# Shaping a Nanobody Interface on a Spo0A C-Terminal Domain

A protein surface that mixes acidic, basic and nonpolar groups poses a difficult chemical problem. A binder gains by covering the nonpolar patches, but in doing so it strips water from the polar groups nearby and must offer them something in return. The target here presented such a surface, built from helices and their connecting loops. It was a sporulation initiation factor Spo0A C-terminal domain-containing protein from Eubacteriales, and the binder was a nanobody (VHH).

Target sequence: MEKSERIIRTIIGAEKANTHALALSVEVMADLLFRQKIPMDDIYVGSDVYPVVAKRSGKSLTAATRQIERTANLCLDALHSPLAKQYIGRTISARPTPRMLIIYLAFYVHFDKPFFEVIQEHPSLLF

Starting nanobody: QVQLQESGGGLVQAGGSLRLSCAVSGSIFSRLALGWYRQAPGKQREFVASIYANGFTNYRDSVKGRFTISRDNAKNTVYLQMNSLKPEDTAVYYCNAILYLSRDGTDKETYWGQGTQVTVSS

Computed backbone of the complex, before any changes:
């Protein structure tokens, strides 16, 4: 089981059904951000992330998109104060979009540190 | 505004090849998701191939291995190389572009060309 999928299952709880599509999204996002060095603001999930996940998972783009965003929303529902500090690096005042959750998890998977801790140490990663 | 102009259609014998081109106007070509659809008389328009800004491609199963979609960002052109053509490939082929207006994918615009006829004789 990939690191990204283990983290998602820990956040949601072990009994949630399908975490694979979101886990792939996180891995694709991490590749874009950290291997390809594409700035966060230049990444469009509808063209750069979801089609790759759809192909790798053998699903239509519509089905993959729906599954990714459903699972992302389950994560967001579960990210109360202690978990949000652990995985994102601060309490959530405004609900993140599925895209922002994927970015936060990509940072955590890559750095083993929450997003807001990483950008405090390395603000150039925002650009 | 995105405008699409197809070319390269025509009459070809079964087993032959054609290359379709679609010239795309606009400075945002490199950000477009591009594709080809086709419509035979009396049938619904069907997906053929797509290519995303990151180079990722998808194909309809019946054309895999015979058709290749590609893009040339310097020429603002998307291509469909069609090999081993069959009479059932006869259709009007349409170029398609999707511009994502939002990073989260919720807002997008879709553009279509006027089509180019491909006829494959047996």
């Amino acid at each position: 089981m990939e690191k990204s999928e283990r983290i998602i299952r820990t956040i949601i709880g072990a009994e949630k059904a399908n975490t694979h599509a979101l886990a792939l999204s996180v891995e694709v996002m991490a590749d874009l951000l950290f291997r390809q060095k594409i700035p966060m603001d230049d990444i469009y999930v509808g063209s750069d992330v979801y089609p790759v996940v759809a192909k790798r998972s053998g699903k239509s783009l519509t089905a993959a998109t729906r599954q990714i965003e459903r699972t992302a929303n389950l994560c967001l529902d579960a990210l109360h104060s202690p978990l949000a500090k652990q995985y994102i690096g601060r309490t959530i005042s405004a609900r993140p979009t599925p895209r922002m959750l994927i970015i936060y998890l990509a940072f955590y998977v890559h750095f083993d540190k929450p997003f807001f801790e990483v950008i405090q140490e390395h603000p150039s990663l925002l650009f | 505004q995105v405008q699409l102009q197809e070319s390269g259609g025509g009459l070809v014998q079964a087993g032959g090849s054609l290359r379709l081109s679609c010239a795309v106007s606009g400075s945002i070509f490199s950000r477009l998701a591009l594709g080809w659809y086709r419509q035979a008389p009396g049938k619904q328009r069907e997906f053929v191939a797509s290519i995303y800004a990151n180079g990722f491609t998808n194909y309809r199963d019946s054309v895999k291995g015979r058709f290749t979609i590609s893009r040339d960002n310097a020429k603002n052109t998307v291509y469909l190389q069609m090999n081993s053509l069959k009479p059932e490939d006869t259709a009007v082929y349409y170029c398609n572009a999707i511009l994502y207006l939002s990073r989260d994918g919720t807002d997008k615009e879709t553009y279509w060309g006027q089509g180019t006829q491909v006829t494959v004789s047996s």

All the structures and effects on binding described here were computed rather than measured. Residues are numbered sequentially along each chain, not by an antibody convention. At each step a script mutated the current lead, and the variant was compared with that lead. The starting nanobody, which had no reliably modelled position on the target, served as the first lead.

## The CDR2 and CDR3 loops

Step 1 tried Y52Q + R103W. Were the binder to take on this pair, the predicted result would be a loss of binding. It replaced an aromatic ring in CDR2 with an amide, and a positive charge in CDR3 with a bulky indole. Neither parent nor variant could be placed with confidence, so no contacts explained the loss, and the pair was dropped.

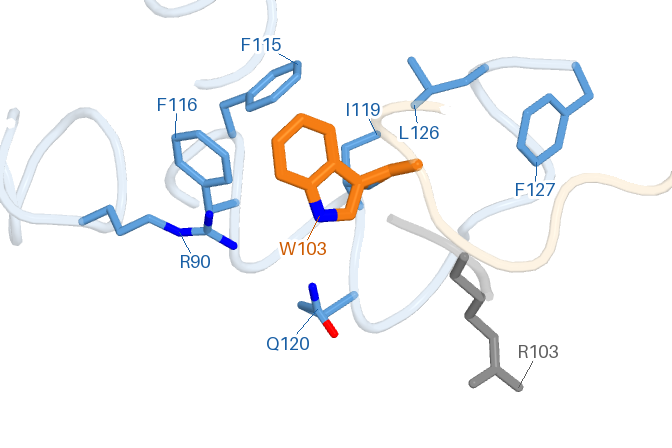
R103W near the target's Phe115, Phe116 and Ile119, with the old binder laid onto the new pose; in the close-ups the old side chain is gray, the new one orange and the target's residues blue. Here and below, any dashes link polar atoms that lie close in one sampled model; only those that persist from model to model count as bonds in the text.

Once R103P was introduced in step 2, the predicted interaction weakened. Proline removes both the charge and the backbone NH, and it restricts the shape of a loop. Any of these could have mattered, but the binding mode remained uncertain. Arg103 was kept.

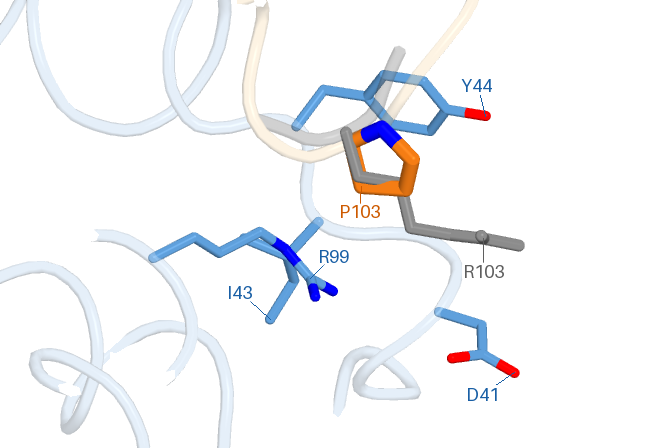
R103P with the target's Asp41, Ile43, Tyr44 and Arg99.

Following A53S + N58D in step 3, the binder was predicted to bind more strongly. A defined pose emerged, in which the CDR2 residue Ser53 brushed the target's Ser47 and Asp48, while Asp58 made light contact with the target's Lys55. A hydroxyl near polar groups and a carboxylate near a lysine are both sensible pairings, though these contacts were slight and neither mutation was tested alone. The double mutant became the current lead.

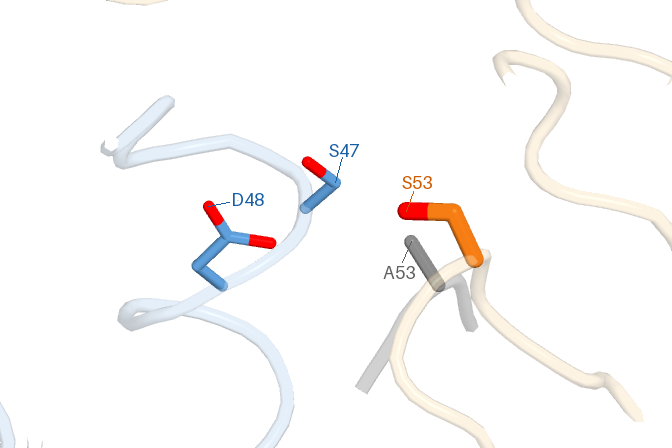
A53S with the target's Ser47 and Asp48.

## The target surface from Tyr44 to Pro51

Step 4 tried S102E, for which the expected result was essentially no change in binding. Serine at this CDR3 position had only grazed the target's Tyr44, and glutamate did the same. The new charge apparently found neither a partner nor a conflict, and the lead kept Ser102.

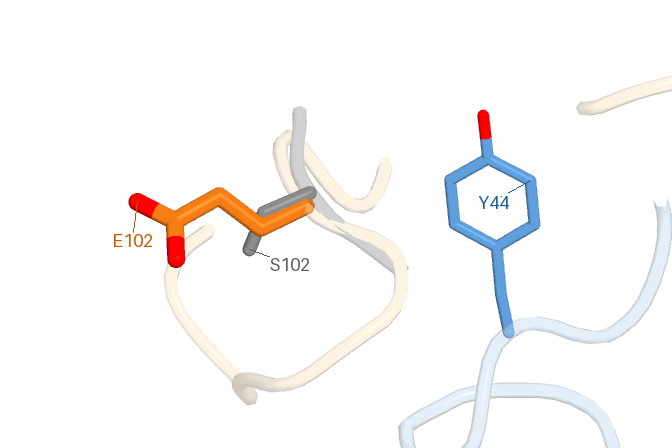
S102E with the target's Tyr44.

Once Y100R was introduced in step 5, the modelled interaction weakened. In the lead, Tyr100 of CDR3 lay against the target's Gly46 and Ser47 and formed a hydrogen bond to the Gly46 backbone. With arginine there, the pose was no longer dependable. Glycine leaves the backbone open to close approach, and a long, charged side chain may have been a poor match for that spot. The mutation was discarded.

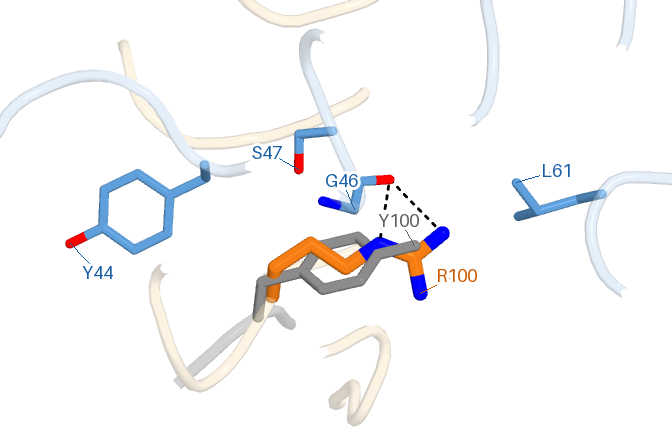
Y100R with the target's Tyr44, Gly46, Ser47 and Leu61.

Following Y52P + S102A in step 6, the binder was expected to bind more weakly. Its Tyr52 had rested on the target's Pro51, a common and favorable pairing of rings, whereas Ser102 had scarcely reached Tyr44. The variant had no well-defined pose. Losing the aromatic ring, or constraining CDR2 with proline, seemed the likelier cause, although the two mutations were not separated. The lead stood.

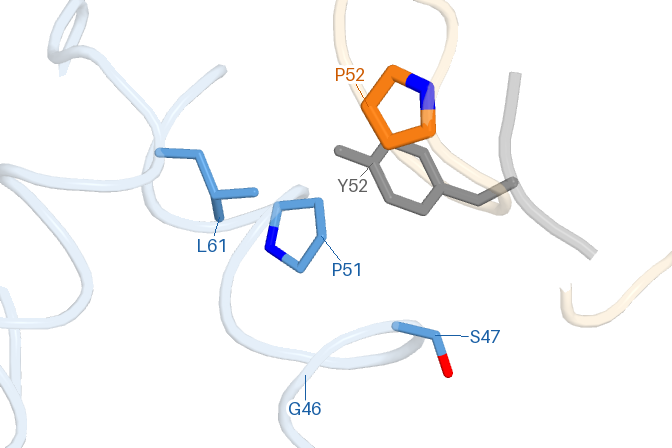
Y52P with the target's Gly46, Ser47, Pro51 and Leu61.

## The tip of CDR2

Step 7 tried N54K + F56P, and the predicted result was a large improvement in binding. The binder's Asn54 had made only glancing contact with the target's Ser47 and Asp48. Lys54 packed against Leu32, Ile38 and Asp48, formed a salt bridge with Asp48 and donated a hydrogen bond to the backbone of Asp42. Lysine suits such a place because its hydrocarbon stem can cover nonpolar residues while its charged tip reaches oxygen atoms.

At position 56, phenylalanine had covered the target's Pro51, Val52 and Lys55, but proline retained only Val52. Elsewhere, the binder's Ser53 gained a hydrogen bond to the target's Asp48, and its Thr106 settled against Tyr50. The contacts pointed toward the lysine, but this step alone could not divide the credit. Both mutations entered the lead.

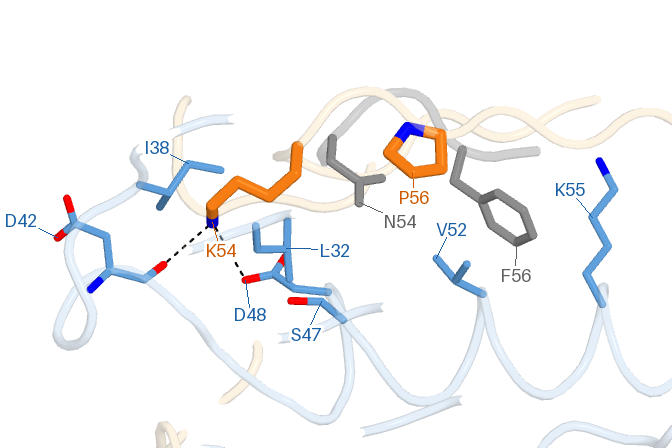
N54K + F56P with the target's Leu32, Ile38, Asp42, Asp48, Val52 and Lys55.

## CDR3 and its neighboring loops

Once Y100L + D104V was introduced in step 8, the predicted interaction weakened sharply. Leucine could not reproduce the side-chain hydrogen bonding of Tyr100. Asp104, also in CDR3, had hydrogen-bonded to the target's Thr97 and packed against Thr97 and Arg99, a polar setting for a branched hydrocarbon such as valine. The variant could not be placed reliably, and either mutation might have been responsible. Neither was kept.

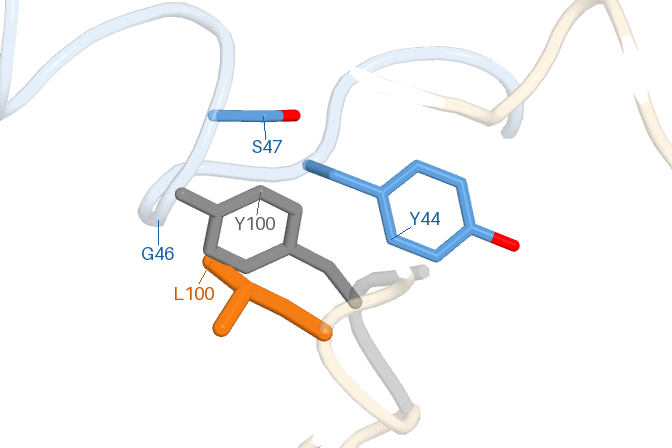
Y100L with the target's Tyr44, Gly46 and Ser47, the variant laid onto the earlier design's pose.

Following T57N + Y100K in step 9, computed binding was much weaker. Thr57 in CDR2 had used its backbone to hydrogen-bond to the target's Lys55, something asparagine could in principle also do. Lysine at position 100 recalled the arginine of step 5, and again the pose became uncertain. The resemblance suggested that a long cation was unwelcome beside the target's Gly46, though T57N might have contributed. The lead was unchanged.

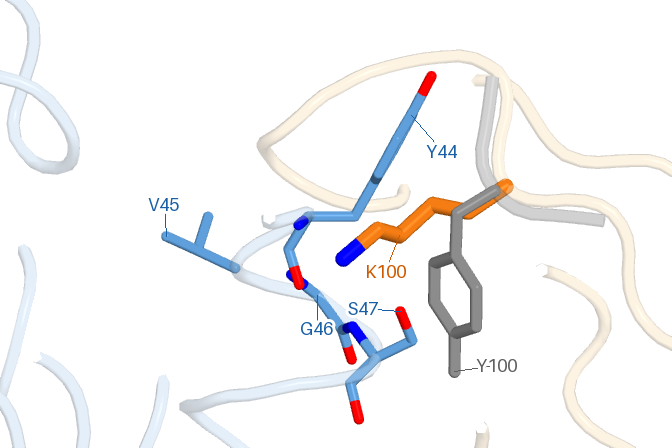
Y100K with the target's Tyr44, Val45, Gly46 and Ser47, the variant laid onto the earlier design's pose.

Step 10 tried D104S, which was expected to leave binding about the same. Serine lost the hydrogen bond to the target's Thr97 but still packed against Thr97 and Arg99. Neither that bond nor the negative charge therefore appeared essential, and a small polar residue seemed sufficient. With nothing gained, the lead retained Asp104.

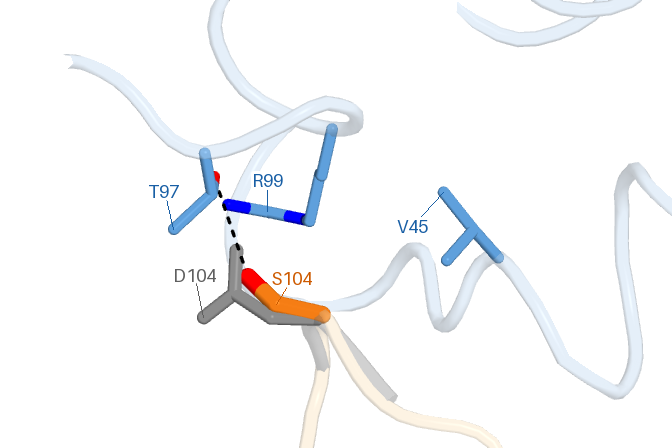
D104S with the target's Val45, Thr97 and Arg99.

Once Y100G + D104F was introduced in step 11, the modelled interaction became far weaker. Glycine removed the side chain that had covered the target's Gly46 and Ser47, and added flexibility to CDR3. Phenylalanine put a large ring where only small residues were known to fit. No trustworthy pose remained to distinguish these explanations, and the pair was rejected.

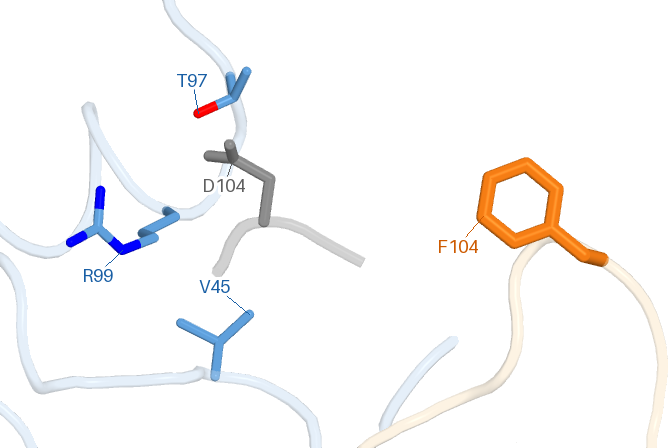
D104F with the target's Val45, Thr97 and Arg99, the variant laid onto the earlier design's pose.

Following K54F + R103I in step 12, the binder was predicted to bind much more weakly. Phenylalanine could supply neither the salt bridge nor the hydrogen bond of Lys54. The binder's Arg103 had hydrogen-bonded to the backbone of the target's Asp41, packed against Asp41, Tyr44 and Arg99, and made a backbone-to-backbone hydrogen bond with Val45.

Isoleucine removed a possible repulsion between Arg103 and the target's Arg99, yet the variant had no settled pose. Stripping two well-connected cations from beside the target's aspartates plausibly cost far more than it saved. Both stayed in the lead.

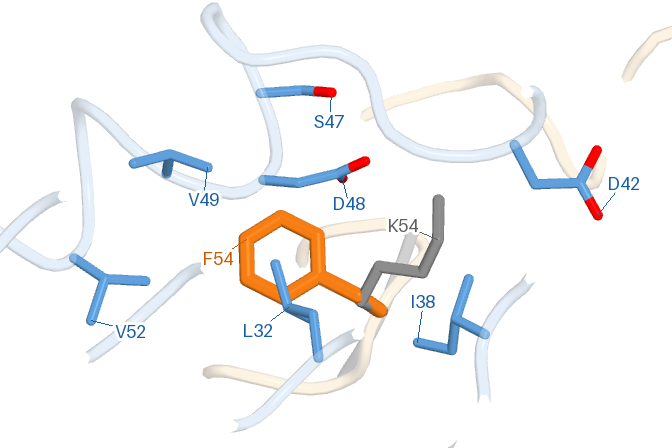
K54F with the target's Leu32, Ile38, Asp42 and Asp48, the variant laid onto the earlier design's pose.

Step 13 tried R31W + R103Y, and the predicted result was a large loss of binding. Arg31 in CDR1 had both packed against the target's Tyr44 and hydrogen-bonded to it, so the two arginines had shared that ring. Aromatic replacements offered broad surfaces but lacked the charge and flexible reach of arginine. The pose again became unreliable, with the share of each mutation unknown, and the variant was set aside.

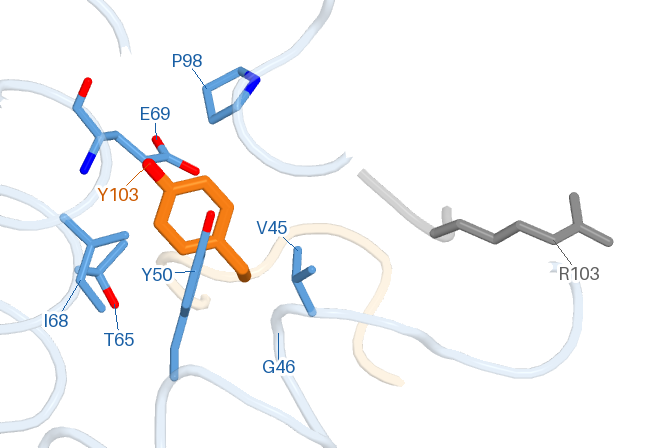
R103Y with the target's Val45, Gly46, Tyr50 and Thr65, the variant laid onto the earlier design's pose.

Once R31F + D104G was introduced in step 14, the computed interaction weakened greatly. Phe31 made no persistent contact with the target, so the hold of Arg31 on Tyr44 was lost. Gly104 only skimmed the target's Val45, Glu69 and Arg99, and no longer met Thr97. Since serine had been tolerated at position 104, the lost hydrogen bond there was an unlikely explanation by itself. The missing arginine, a looser CDR3 or both could have been at fault, and the lead stood.

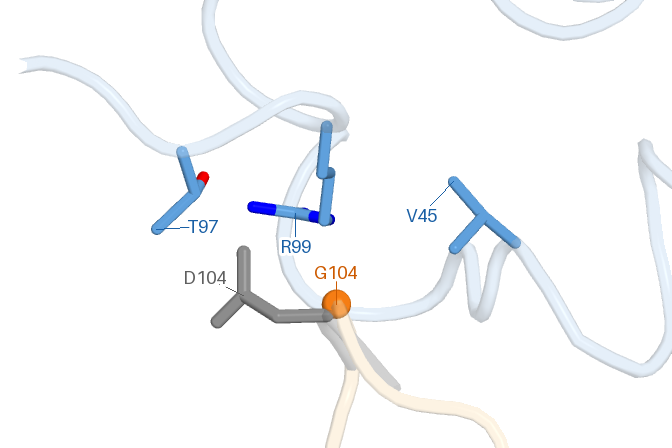
D104G with the target's Val45, Thr97 and Arg99.

## Binder positions 56 and 100

Following P56F in step 15, the binder was predicted to bind more strongly. Where proline had reached only the target's Val52, the restored phenylalanine covered Pro51, Val52 and Lys55. The binder's Asp58 also gained packing against Lys55, while Thr57 lost its backbone hydrogen bond to that residue. Broader nonpolar contact apparently outweighed the lost bond, and this variant became the current lead.

The reversal also clarified step 7. The new lead differed from the step 3 design only by N54K, which isolated the lysine as the source of the large predicted gain. F56P had been carried along despite a cost.

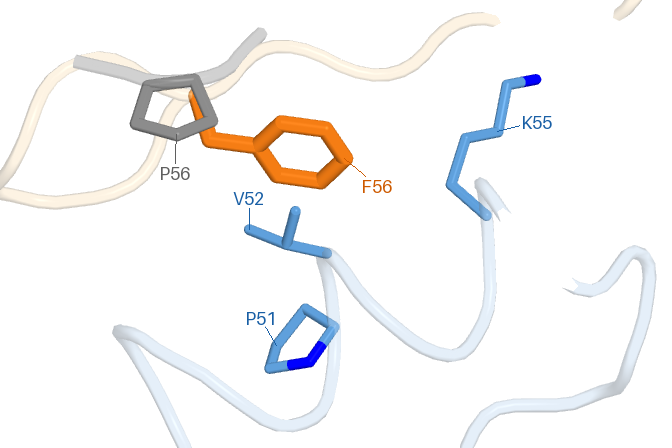
P56F with the target's Pro51, Val52 and Lys55.

Step 16 tried Y100P, for which the expected result was about the same binding. Pro100 packed against the target's Tyr44 instead of Gly46 and Ser47. The hydrogen bond to Gly46 disappeared, as did the one between the binder's Arg31 and Tyr44. Tyrosine was thus not indispensable at position 100, and new packing or a stiffer loop may have compensated for its removal. The lead kept Tyr100.

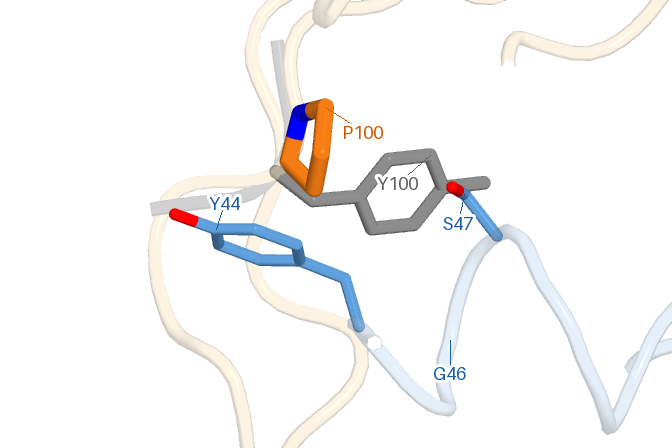
Y100P with the target's Tyr44, Gly46 and Ser47.

## The assembled interface

The best design overall was the step 15 lead, which differed from the start by A53S + N54K + N58D. It was predicted to bind far more strongly than the starting nanobody, and its interface was modelled with confidence.

Final nanobody: QVQLQESGGGLVQAGGSLRLSCAVSGSIFSRLALGWYRQAPGKQREFVASIYSKGFTDYRDSVKGRFTISRDNAKNTVYLQMNSLKPEDTAVYYCNAILYLSRDGTDKETYWGQGTQVTVSS

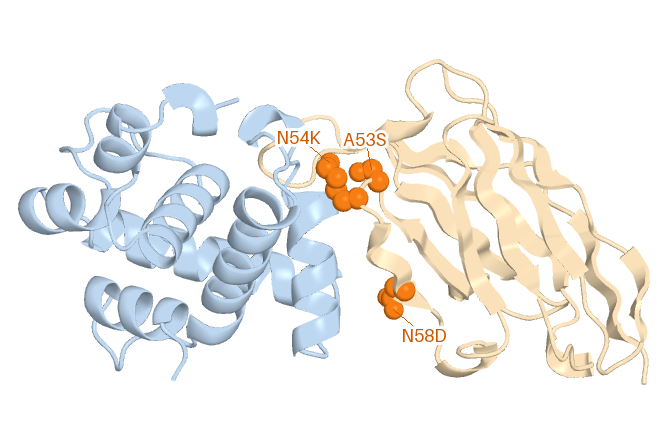
The whole final complex, with the target in pale blue, the binder in pale orange and the side chains that differ from the start as orange spheres.

## What this target asks of a binder

The predictions favored, above all, a lysine at binder position 54, with its stem against the target's Ile38 and its tip engaging Asp48 and the Asp42 backbone. They also favored phenylalanine over proline at position 56, covering Pro51, Val52 and Lys55. Tyr52 added ring packing on the target's Ser47 and Pro51, and Asp58 formed a salt bridge with Lys55. Ser53 and Asp58 were supported only as a pair.

Outside CDR2, the predictions favored keeping the binder's Arg103 beside the target's Asp41 and its Arg31 against Tyr44, although most of that evidence came from paired mutations. Position 100 accepted tyrosine or proline, position 104 a small polar residue, and the peripheral position 102 either serine or glutamate. Thr106 supplied further packing on the target's Tyr50.

The predictions argued against a long cation at position 100 and against proline at 103. More tentatively, they disfavored proline at 52, nonpolar or aromatic replacements at 31, 54 and 103, leucine or glycine at 100, and hydrophobic residues or glycine at 104. Overall, the modelled site favored charged side chains placed beside specific polar partners, with aromatic rings covering the patch around the target's Pro51.